# A nanobody against 2,4-dihydroxyhept-2-ene-1,7-dioic acid aldolase

The target is 2,4-dihydroxyhept-2-ene-1,7-dioic acid aldolase from Alphaproteobacteria.

Target sequence: MKTSTDIKTESAHKYIAQLCKHFAHKVESTFSIDHEAKTAEGLTKFPMGQAVFTAKDNVLSVRAECENEQACKAMQGVFDSHIVKFAFREELEYKWLIE

Starting nanobody, numbered sequentially along the chain: QVQLQESGGGLVQAGGSLRLSCAASERISSFAVMGWFRQGPGKEREFAAAITWIIGTTYYADSVKGRFTISRDNDKNTVYLQMNSLKPDDTAVYYCAAAKEVDLNEVQYESQYDYWGQGTQVTVSS

Modelled complex:
């Protein structure tokens, strides 16, 4: 089961680095970043599923694969609670899709 | 503990080719970047090539562009450096390196890499 969102922000690449650095304290989490191109990619492997983060053209894309709908919603909650802290200087608008 | 093991070095004539391999003790997907550095006789260690895991973007030092190709094989958990049109100046110990975080504008700097192999010798005779 998959869940995804796309978030317009000029800081997409920086948020990916912050998210992946934070999660690396507890789970497998890696990222690469290009500050000049404002691109990044990250991967975090949670116990209930994994998430791929990408930044391109000022869009932060989240693509997660989870065991079931409850795991997807848990993953969404983990992302939501962390991004609001890192994005303290702006209000992000986004909506999750479940596939 | 992460371990990197290079292989494929040896003696080759100028104009020849070699392929270096780097095997990792972890899945290569656990690294954001893997790359190759080299140290020639009496020289500082220098960047040769790097490849990112997720996108697969490749980076090359100017001295090797068009002659070397970095690639990866997820199934074999291995990164390769294909070296063509070899010159005596390519004679060096080649080191595999990896990192779990990387700034791609600084991918050429040794300080970006946390894990290193022991090196494999490449000797190009004239």
């Amino acid at each position: 089961m998959k869940t995804s969102t796309d978030i317009k922000t000029e800081s997409a690449h920086k948020y990916i680095a912050q998210l992946c650095k934070h999660f690396a304290h507890k789970v497998e989490s890696t990222f690469s970043i290009d500050h000049e191109a404002k691109t990044a990619e990250g991967l975090t492997k949670f116990p209930m599923g994994q998430a791929v983060f990408t930044a391109k053209d000022n869009v932060l894309s989240v693509r997660a694969e989870c065991e079931n709908e409850q795991a997807c919603k848990a993953m969404q909650g983990v992302f939501d609670s962390h991004i609001v802290k890192f994005a303290f200087r702006e209000e992000l608008e986004y909506k999750w899709l479940i596939e | 503990q992460v371990q990197l093991q290079e292989s494929g070095g040896g003696l080759v004539q100028a104009g020849g080719s070699l392929r270096l391999s780097c095997a990792a003790s972890e899945r290569i997907s656990s690294f954001a970047v893997m790359g190759w550095f080299r140290q020639g006789p009496g020289k500082e260690r220098e960047f040769a090539a790097a490849i990112t895991w997720i996108i697969g973007t490749t980076y090359y030092a100017d001295s090797v562009k068009g002659r070397f190709t970095i690639s990866r094989d997820n199934d074999k958990n291995t990164v390769y450096l294909q070296m063509n049109s070899l010159k005596p100046d390519d004679t060096a110990v080649y080191y595999c390196a990896a990192a779990k975080e990387v700034d791609l504008n600084e991918v050429q700097y040794e300080s970006q890499y946390d894990y290193w192999g022991q090196g494999t010798q490449v000797t190009v005779s004239s």

All structures and binding changes described here come from computational prediction, not from laboratory measurement.

## CDR3 and the tip of CDR2

The K100R mutation in CDR3 leaves predicted binding essentially unchanged. Like lysine, arginine rests against target Thr30 and forms a main-chain hydrogen bond with target Phe31. Either long, basic side chain appears to serve, and Lys100 stays.

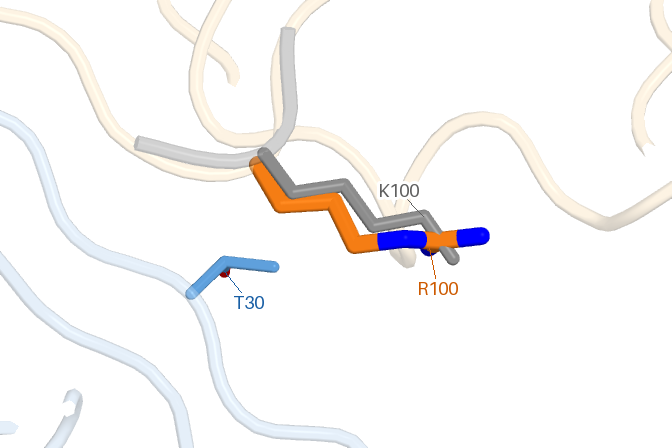
K100R beside target Thr30, with the old side chain in gray, the new one in orange and the target in blue. These views use one predicted model apiece and draw its polar contacts as dashes; the text follows the consensus of the predictions, so the two can differ.

In CDR2, I55Y is also predicted to be neutral. Tyrosine lies against target Glu41 just as isoleucine does, and its ring and hydroxyl find no additional partner. The variant is not kept.

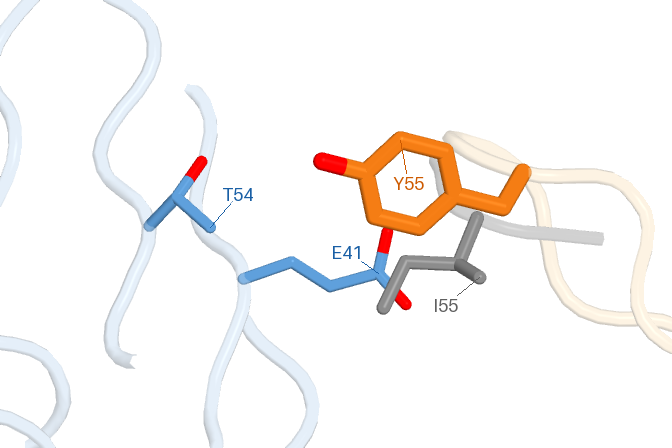
I55Y with target Glu41 and Thr54.

With E101Q in CDR3, predicted affinity rises sharply. Glu101 contacts target Lys21 and Phe31, whereas glutamine keeps only the Phe31 contact. New hydrogen bonds appear elsewhere: binder Ser30 reaches target Glu28, and binder Thr52 and the backbone of Ile54 engage target Glu41. Glutamine has nearly the shape of glutamate without the charge, so it may be easier to bury beside an aromatic ring and less repelled by this acidic site. This variant becomes the parent sequence.

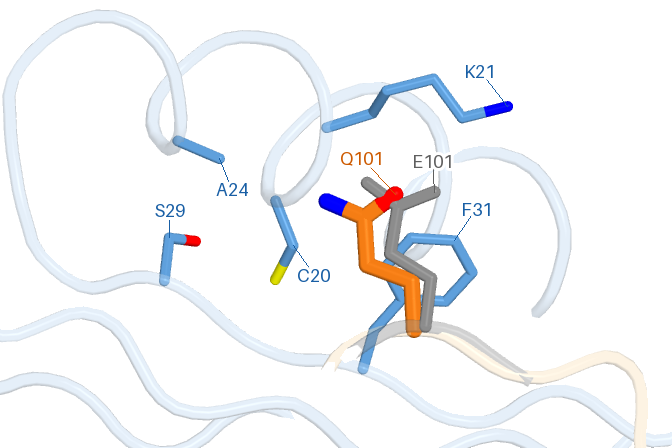
E101Q with target Cys20, Lys21, Ala24, Ser29 and Phe31.

Further along CDR3, D103G is predicted to destabilize the complex severely. Binder Asp103 only grazes target Ile33 and His35, yet the glycine variant cannot be placed reliably on the target. Such light contact does not explain the loss. The aspartate may instead help shape the loop, and it is retained.

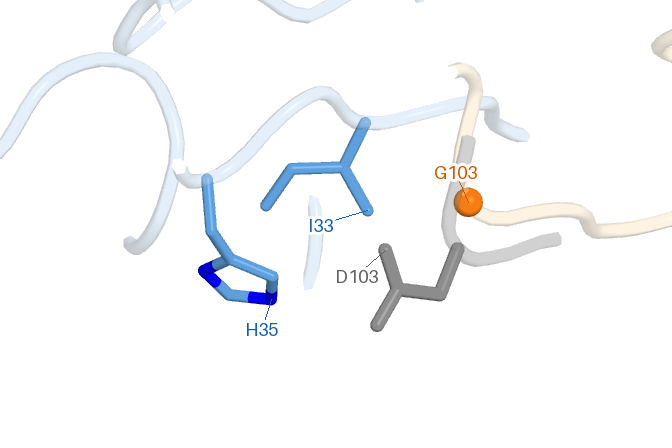
D103G with target Ile33 and His35.

Next door, L104V gives a predicted loss. Leucine lies across target Ser32, Ile33 and Asp34, while the shorter valine keeps the main-chain hydrogen bond to Ile33 but packs only against Asp34. Binder Ile54 trades target Val52 for Leu43, and the hydrogen bonds from binder Ser30 to target Glu28 and from the Ile54 backbone to target Glu41 disappear. Valine probably fits this stretch of strand less well, so leucine remains.

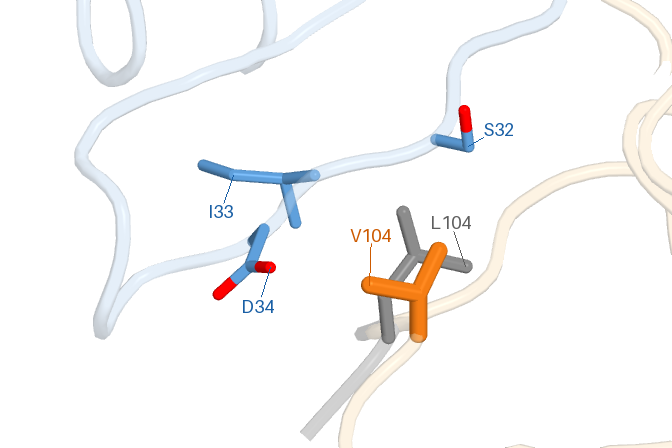
L104V with target Ser32, Ile33 and Asp34.

## Around target Glu41 and the Phe31 strand

The CDR2 mutation I54M is predicted to diminish binding. Isoleucine covers target Glu41, Gly42 and Val52 and hydrogen-bonds to Glu41 through its backbone. Methionine loses that bond and the Val52 contact. Binder Ser30 and Thr52 also lose their hydrogen bonds, and binder Ala32 leaves target Phe31. The compact, branched shape of isoleucine seems to seat the loop in a way that hydrophobicity alone cannot, and the parent sequence stands.

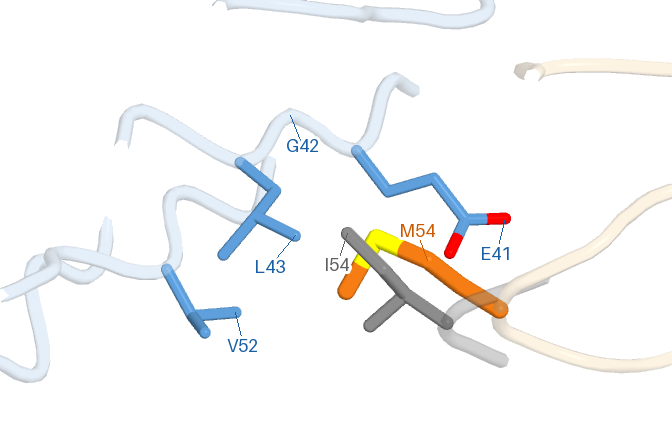
I54M with target Glu41, Gly42, Leu43 and Val52.

D103Q brings a large predicted loss. The faint contacts of binder Asp103 with target Ile33 and His35 give way to a model with no dependable binding arrangement. Since neither glycine nor a longer, neutral amide can replace it, aspartate may be needed for its short reach or its charge, although the contacts do not show which.

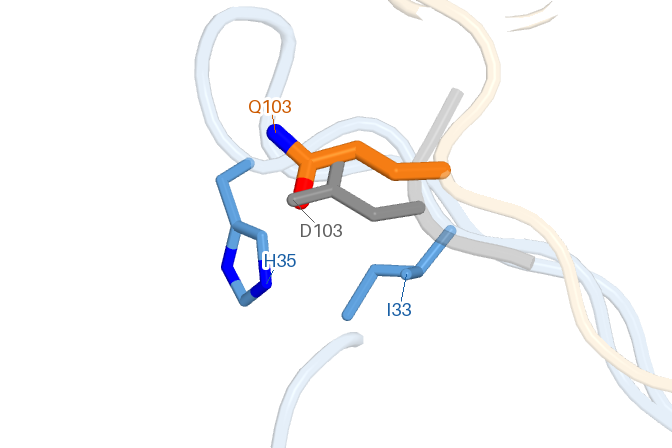
D103Q with target Ile33 and His35.

Predicted affinity falls with A32P in CDR1. Alanine touches target Phe31, and proline extends this contact to target Thr30 and Ser32. Binder Ile54 shifts from target Gly42 to Thr54, and binder Tyr59 gains a hydrogen bond to target Asp34. However, binder Asn105 loses its bonds to Asp34 and to the backbone of target His35. The larger, rigid residue may nudge the nanobody out of its preferred position, so alanine is kept.

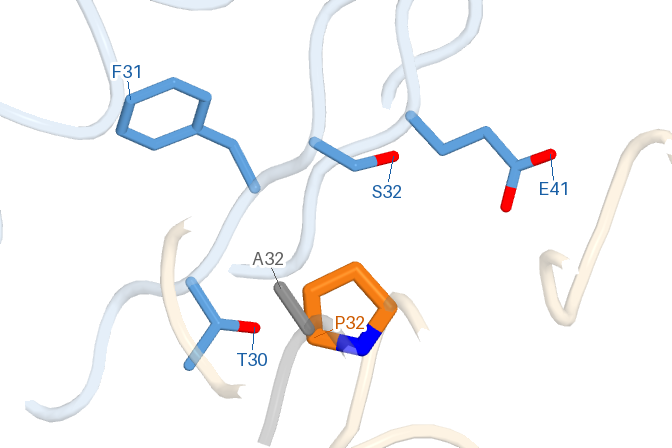
A32P with target Thr30, Phe31, Ser32 and Glu41.

In CDR2, T52I is predicted to diminish binding greatly. The threonine hydrogen-bonds to target Glu41, and the isoleucine variant yields no trustworthy model of the complex. Replacing a hydroxyl with a larger hydrocarbon group probably both crowds the carboxylate and deprives it of a partner. Thr52 stays in the binder.

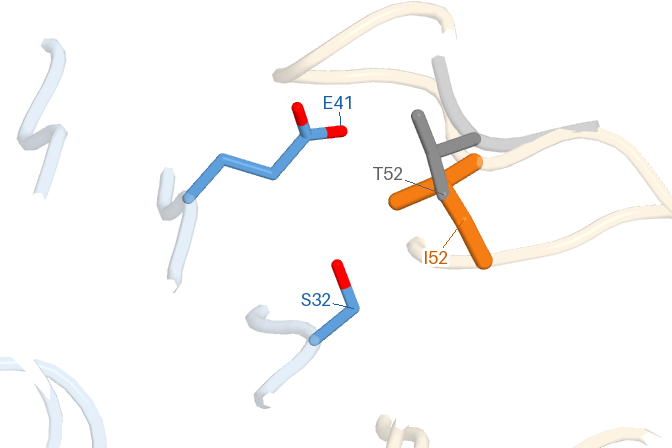
T52I, with the variant laid onto the parent's pose, beside target Ser32 and Glu41.

## CDR1 and CDR2 on the target's strands

S29N in CDR1 produces a large predicted gain. Serine skims target Glu28, Thr30, Leu43 and Lys45, while asparagine skims only Glu28 and Lys45, and binder Val102 stops packing against target Ser32. These contacts do not account for the improvement. An effect on the conformation of CDR1 is possible, since asparagine is well suited to turns. The mutation joins E101Q in the parent sequence.

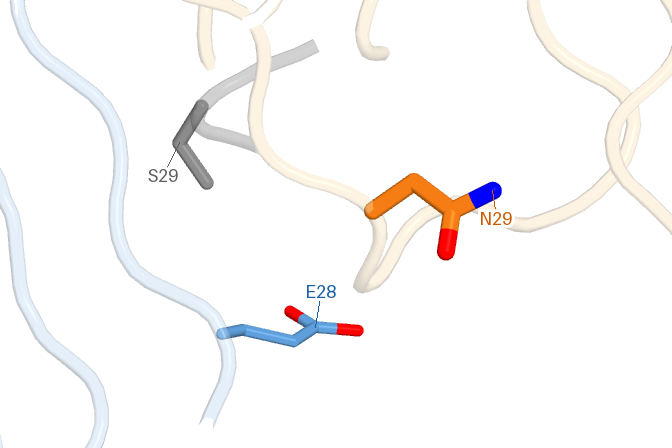
S29N, with the old binder laid onto the new pose, beside target Glu28.

The I55S mutation is predicted to destabilize the complex. Serine preserves the backbone hydrogen bond to target Glu41 and replaces isoleucine's packing against that residue with a side-chain hydrogen bond. Binder Thr52 meanwhile loses its own bond to Glu41, and binder Val102 regains target Ser32. The new hydroxyl may simply take over from that of Thr52, giving up packing for no net polar benefit. Ile55 is retained.

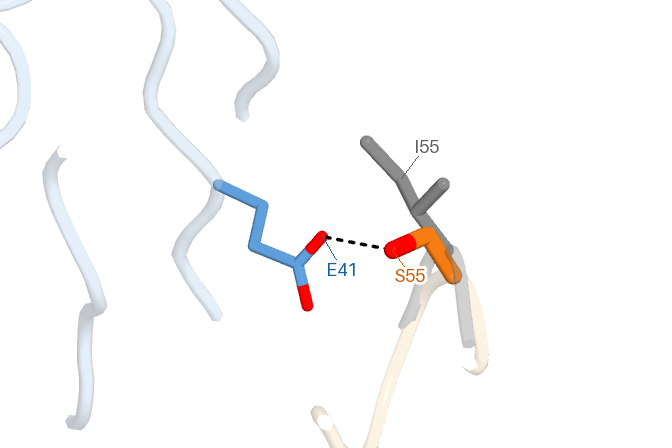
I55S with target Glu41.

Back in CDR1, I28L lowers predicted affinity. Neither residue makes lasting contact with the target. The neighboring binder Asn29 actually gains packing against target Leu43 and a hydrogen bond to target Lys45, so the contacts leave the loss unexplained. Isoleucine may support the loop from within, and it remains in place.

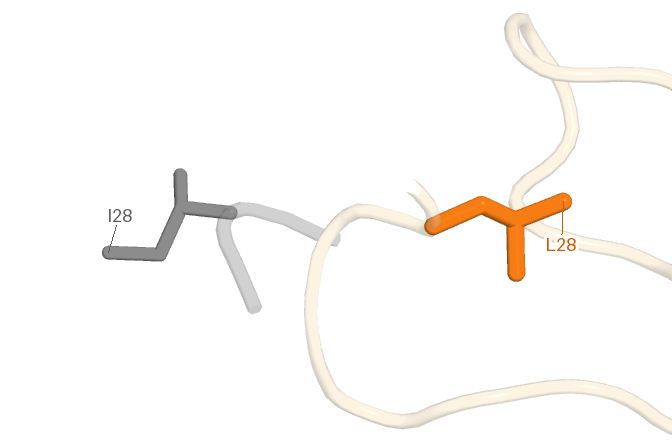
I28L, with the old binder laid onto the new pose and no target residue close enough to be drawn.

A32Y is predicted to destabilize the complex markedly. Where alanine fits its methyl group against target Phe31, tyrosine leaves the nanobody without a well-defined position on the target. Together with the proline result, this suggests that there is room here for only a small side chain. The variant is discarded.

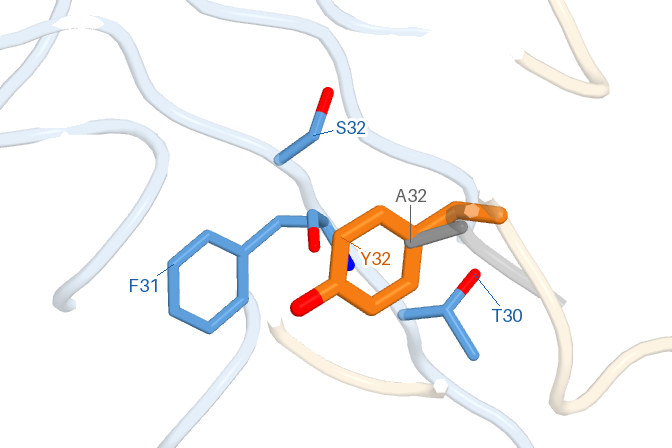
A32Y with target Thr30, Phe31 and Ser32.

With I54F, predicted affinity falls steeply. Phenylalanine keeps the backbone hydrogen bond to target Glu41 and covers the same target residues as isoleucine: Glu41, Gly42, Leu43 and Val52. Binder Thr52 loses its bond to Glu41, while binder Val102 picks up target Ser32. These modest changes hardly explain so large a loss. As with methionine, the shape of the side chain may be the problem, and isoleucine stays.

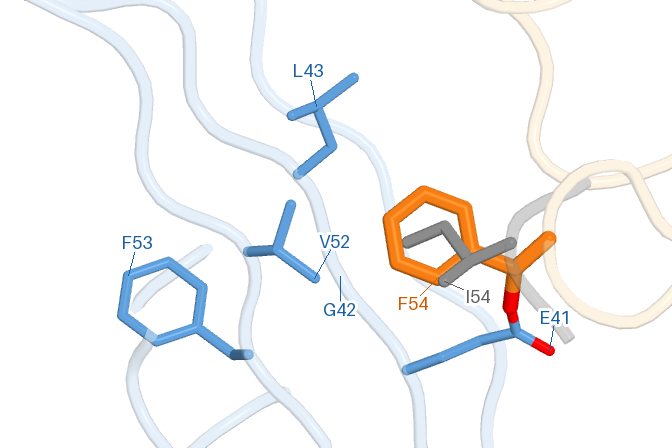
I54F with target Glu41, Gly42, Leu43, Val52 and Phe53.

The binder mutation F31M makes no appreciable difference to predicted binding. Both side chains merely brush target Thr30, so this CDR1 position seems to contribute little directly. The parent sequence keeps its phenylalanine.

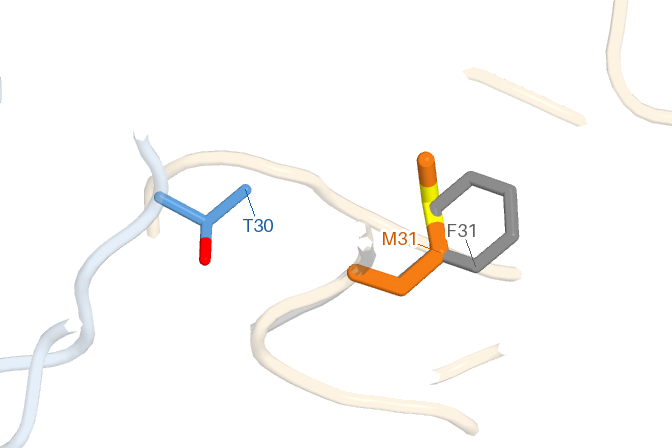
Binder mutation F31M with target Thr30.

## The neighborhood of target Asp34 and Glu41

L104F in CDR3 leads to a severe predicted loss. Leucine packs along target Ser32, Ile33 and Asp34 while its main chain bonds to Ile33, but phenylalanine gives no credible docked structure. A rigid ring may be too bulky to let the backbones meet, just as valine seems too short to cover the site. Leucine is kept.

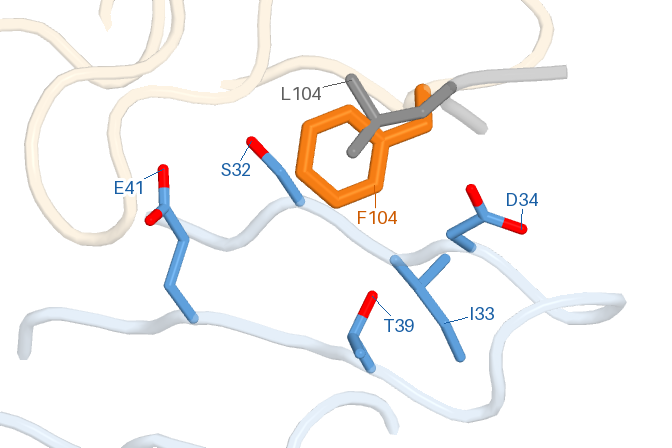
L104F with target Ser32, Ile33, Asp34, Thr39 and Glu41.

In CDR2, W53I is predicted to boost binding. The backbone of Trp53 hydrogen-bonds to target Glu41, whereas isoleucine is only in marginal contact with it. Over in CDR1, binder Asn29 now packs against target Leu43 and hydrogen-bonds to target Lys45, although binder Glu26 comes close to the like charge of target Glu28. Removing the bulky indole may let the loops settle differently. The same Asn29 contacts accompany the predicted loss with I28L, however, so they cannot be the whole explanation. W53I is carried into the parent sequence.

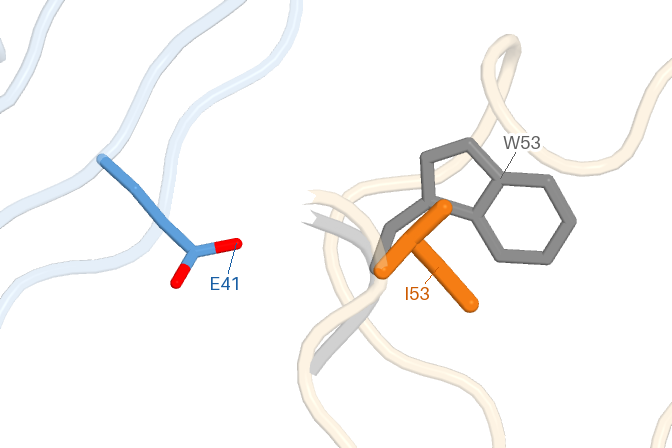
W53I with target Glu41.

L104Y is predicted to weaken the complex drastically. Leucine's packing along target Ser32 to Asp34 and its main-chain bond to Ile33 give way to a nanobody that cannot be positioned with any certainty. Tyrosine thus behaves like phenylalanine, supporting the inference that an aromatic ring does not fit. The parent sequence is unchanged.

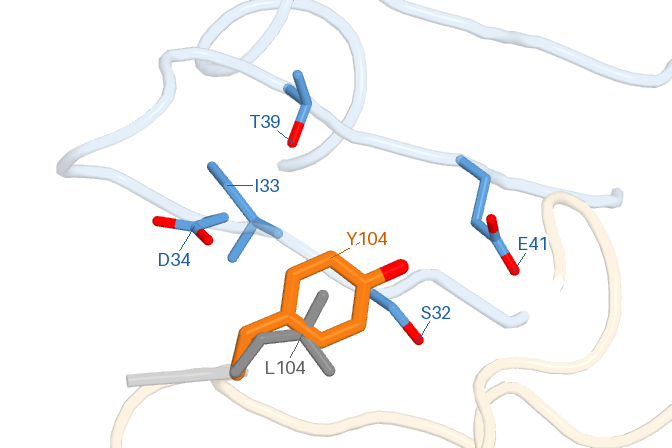
L104Y with target Ser32, Ile33, Asp34, Thr39 and Glu41.

Made again in the parent sequence that now contains Ile53, I55S leaves predicted affinity about level. Serine gives up packing against target Glu41 and Thr54, keeps the backbone bond to Glu41 and adds a side-chain bond, while binder Thr52 again loses its own. Much the same exchange is unfavorable alongside Trp53, so its cost appears to depend on the neighboring residue. With no predicted gain, isoleucine stays.

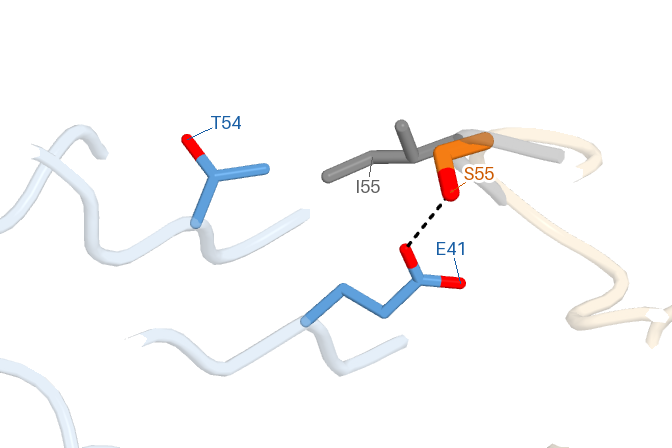
I55S in the Ile53 background, with target Glu41 and Thr54.

## What the target wants from a binder

The best design is S29N/W53I/E101Q. Its predicted binding is far stronger than that of the starting nanobody, and its interface is modelled with confidence.

Final sequence: QVQLQESGGGLVQAGGSLRLSCAASERINSFAVMGWFRQGPGKEREFAAAITIIIGTTYYADSVKGRFTISRDNDKNTVYLQMNSLKPDDTAVYYCAAAKQVDLNEVQYESQYDYWGQGTQVTVSS

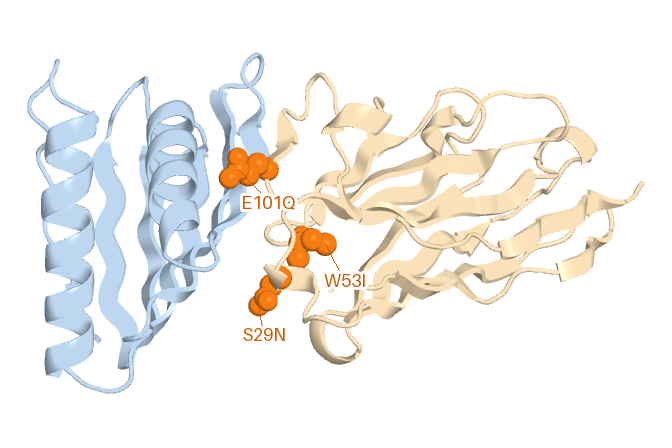
The final complex, with the target in pale blue, the binder in pale orange and the side chains that differ from the start as orange spheres.

The predictions favor a CDR3 that pairs with the target's strand, with the main chains of binder Lys100, Val102 and Leu104 bonding to target Phe31 and Ile33. Position 100 accepts lysine or arginine, while 101 strongly prefers neutral glutamine to glutamate. Position 103 favors aspartate despite its scant contact, and 104 favors leucine over both valine and aromatics. Binder Asn105 extends the interface by hydrogen-bonding to target Asp34 and the His35 backbone.

In CDR2, the models favor surrounding target Glu41 with hydrogen-bond donors: the Thr52 hydroxyl and the backbones of binder residues 54 and 55. Isoleucine is preferred to tryptophan at 53, and to methionine or phenylalanine at 54, where it covers target Gly42, Leu43 and Val52. Position 55 is more permissive, although tolerance of serine depends on context.

In CDR1, the predictions favor isoleucine at 28, asparagine at 29 near target Leu43 and Lys45, and a small alanine at 32 against target Phe31, with binder Ser30 bonding to target Glu28. The changes most to be avoided, according to the models, are aromatic rings at binder positions 32, 54 and 104, isoleucine in place of Thr52, and glycine or glutamine in place of Asp103.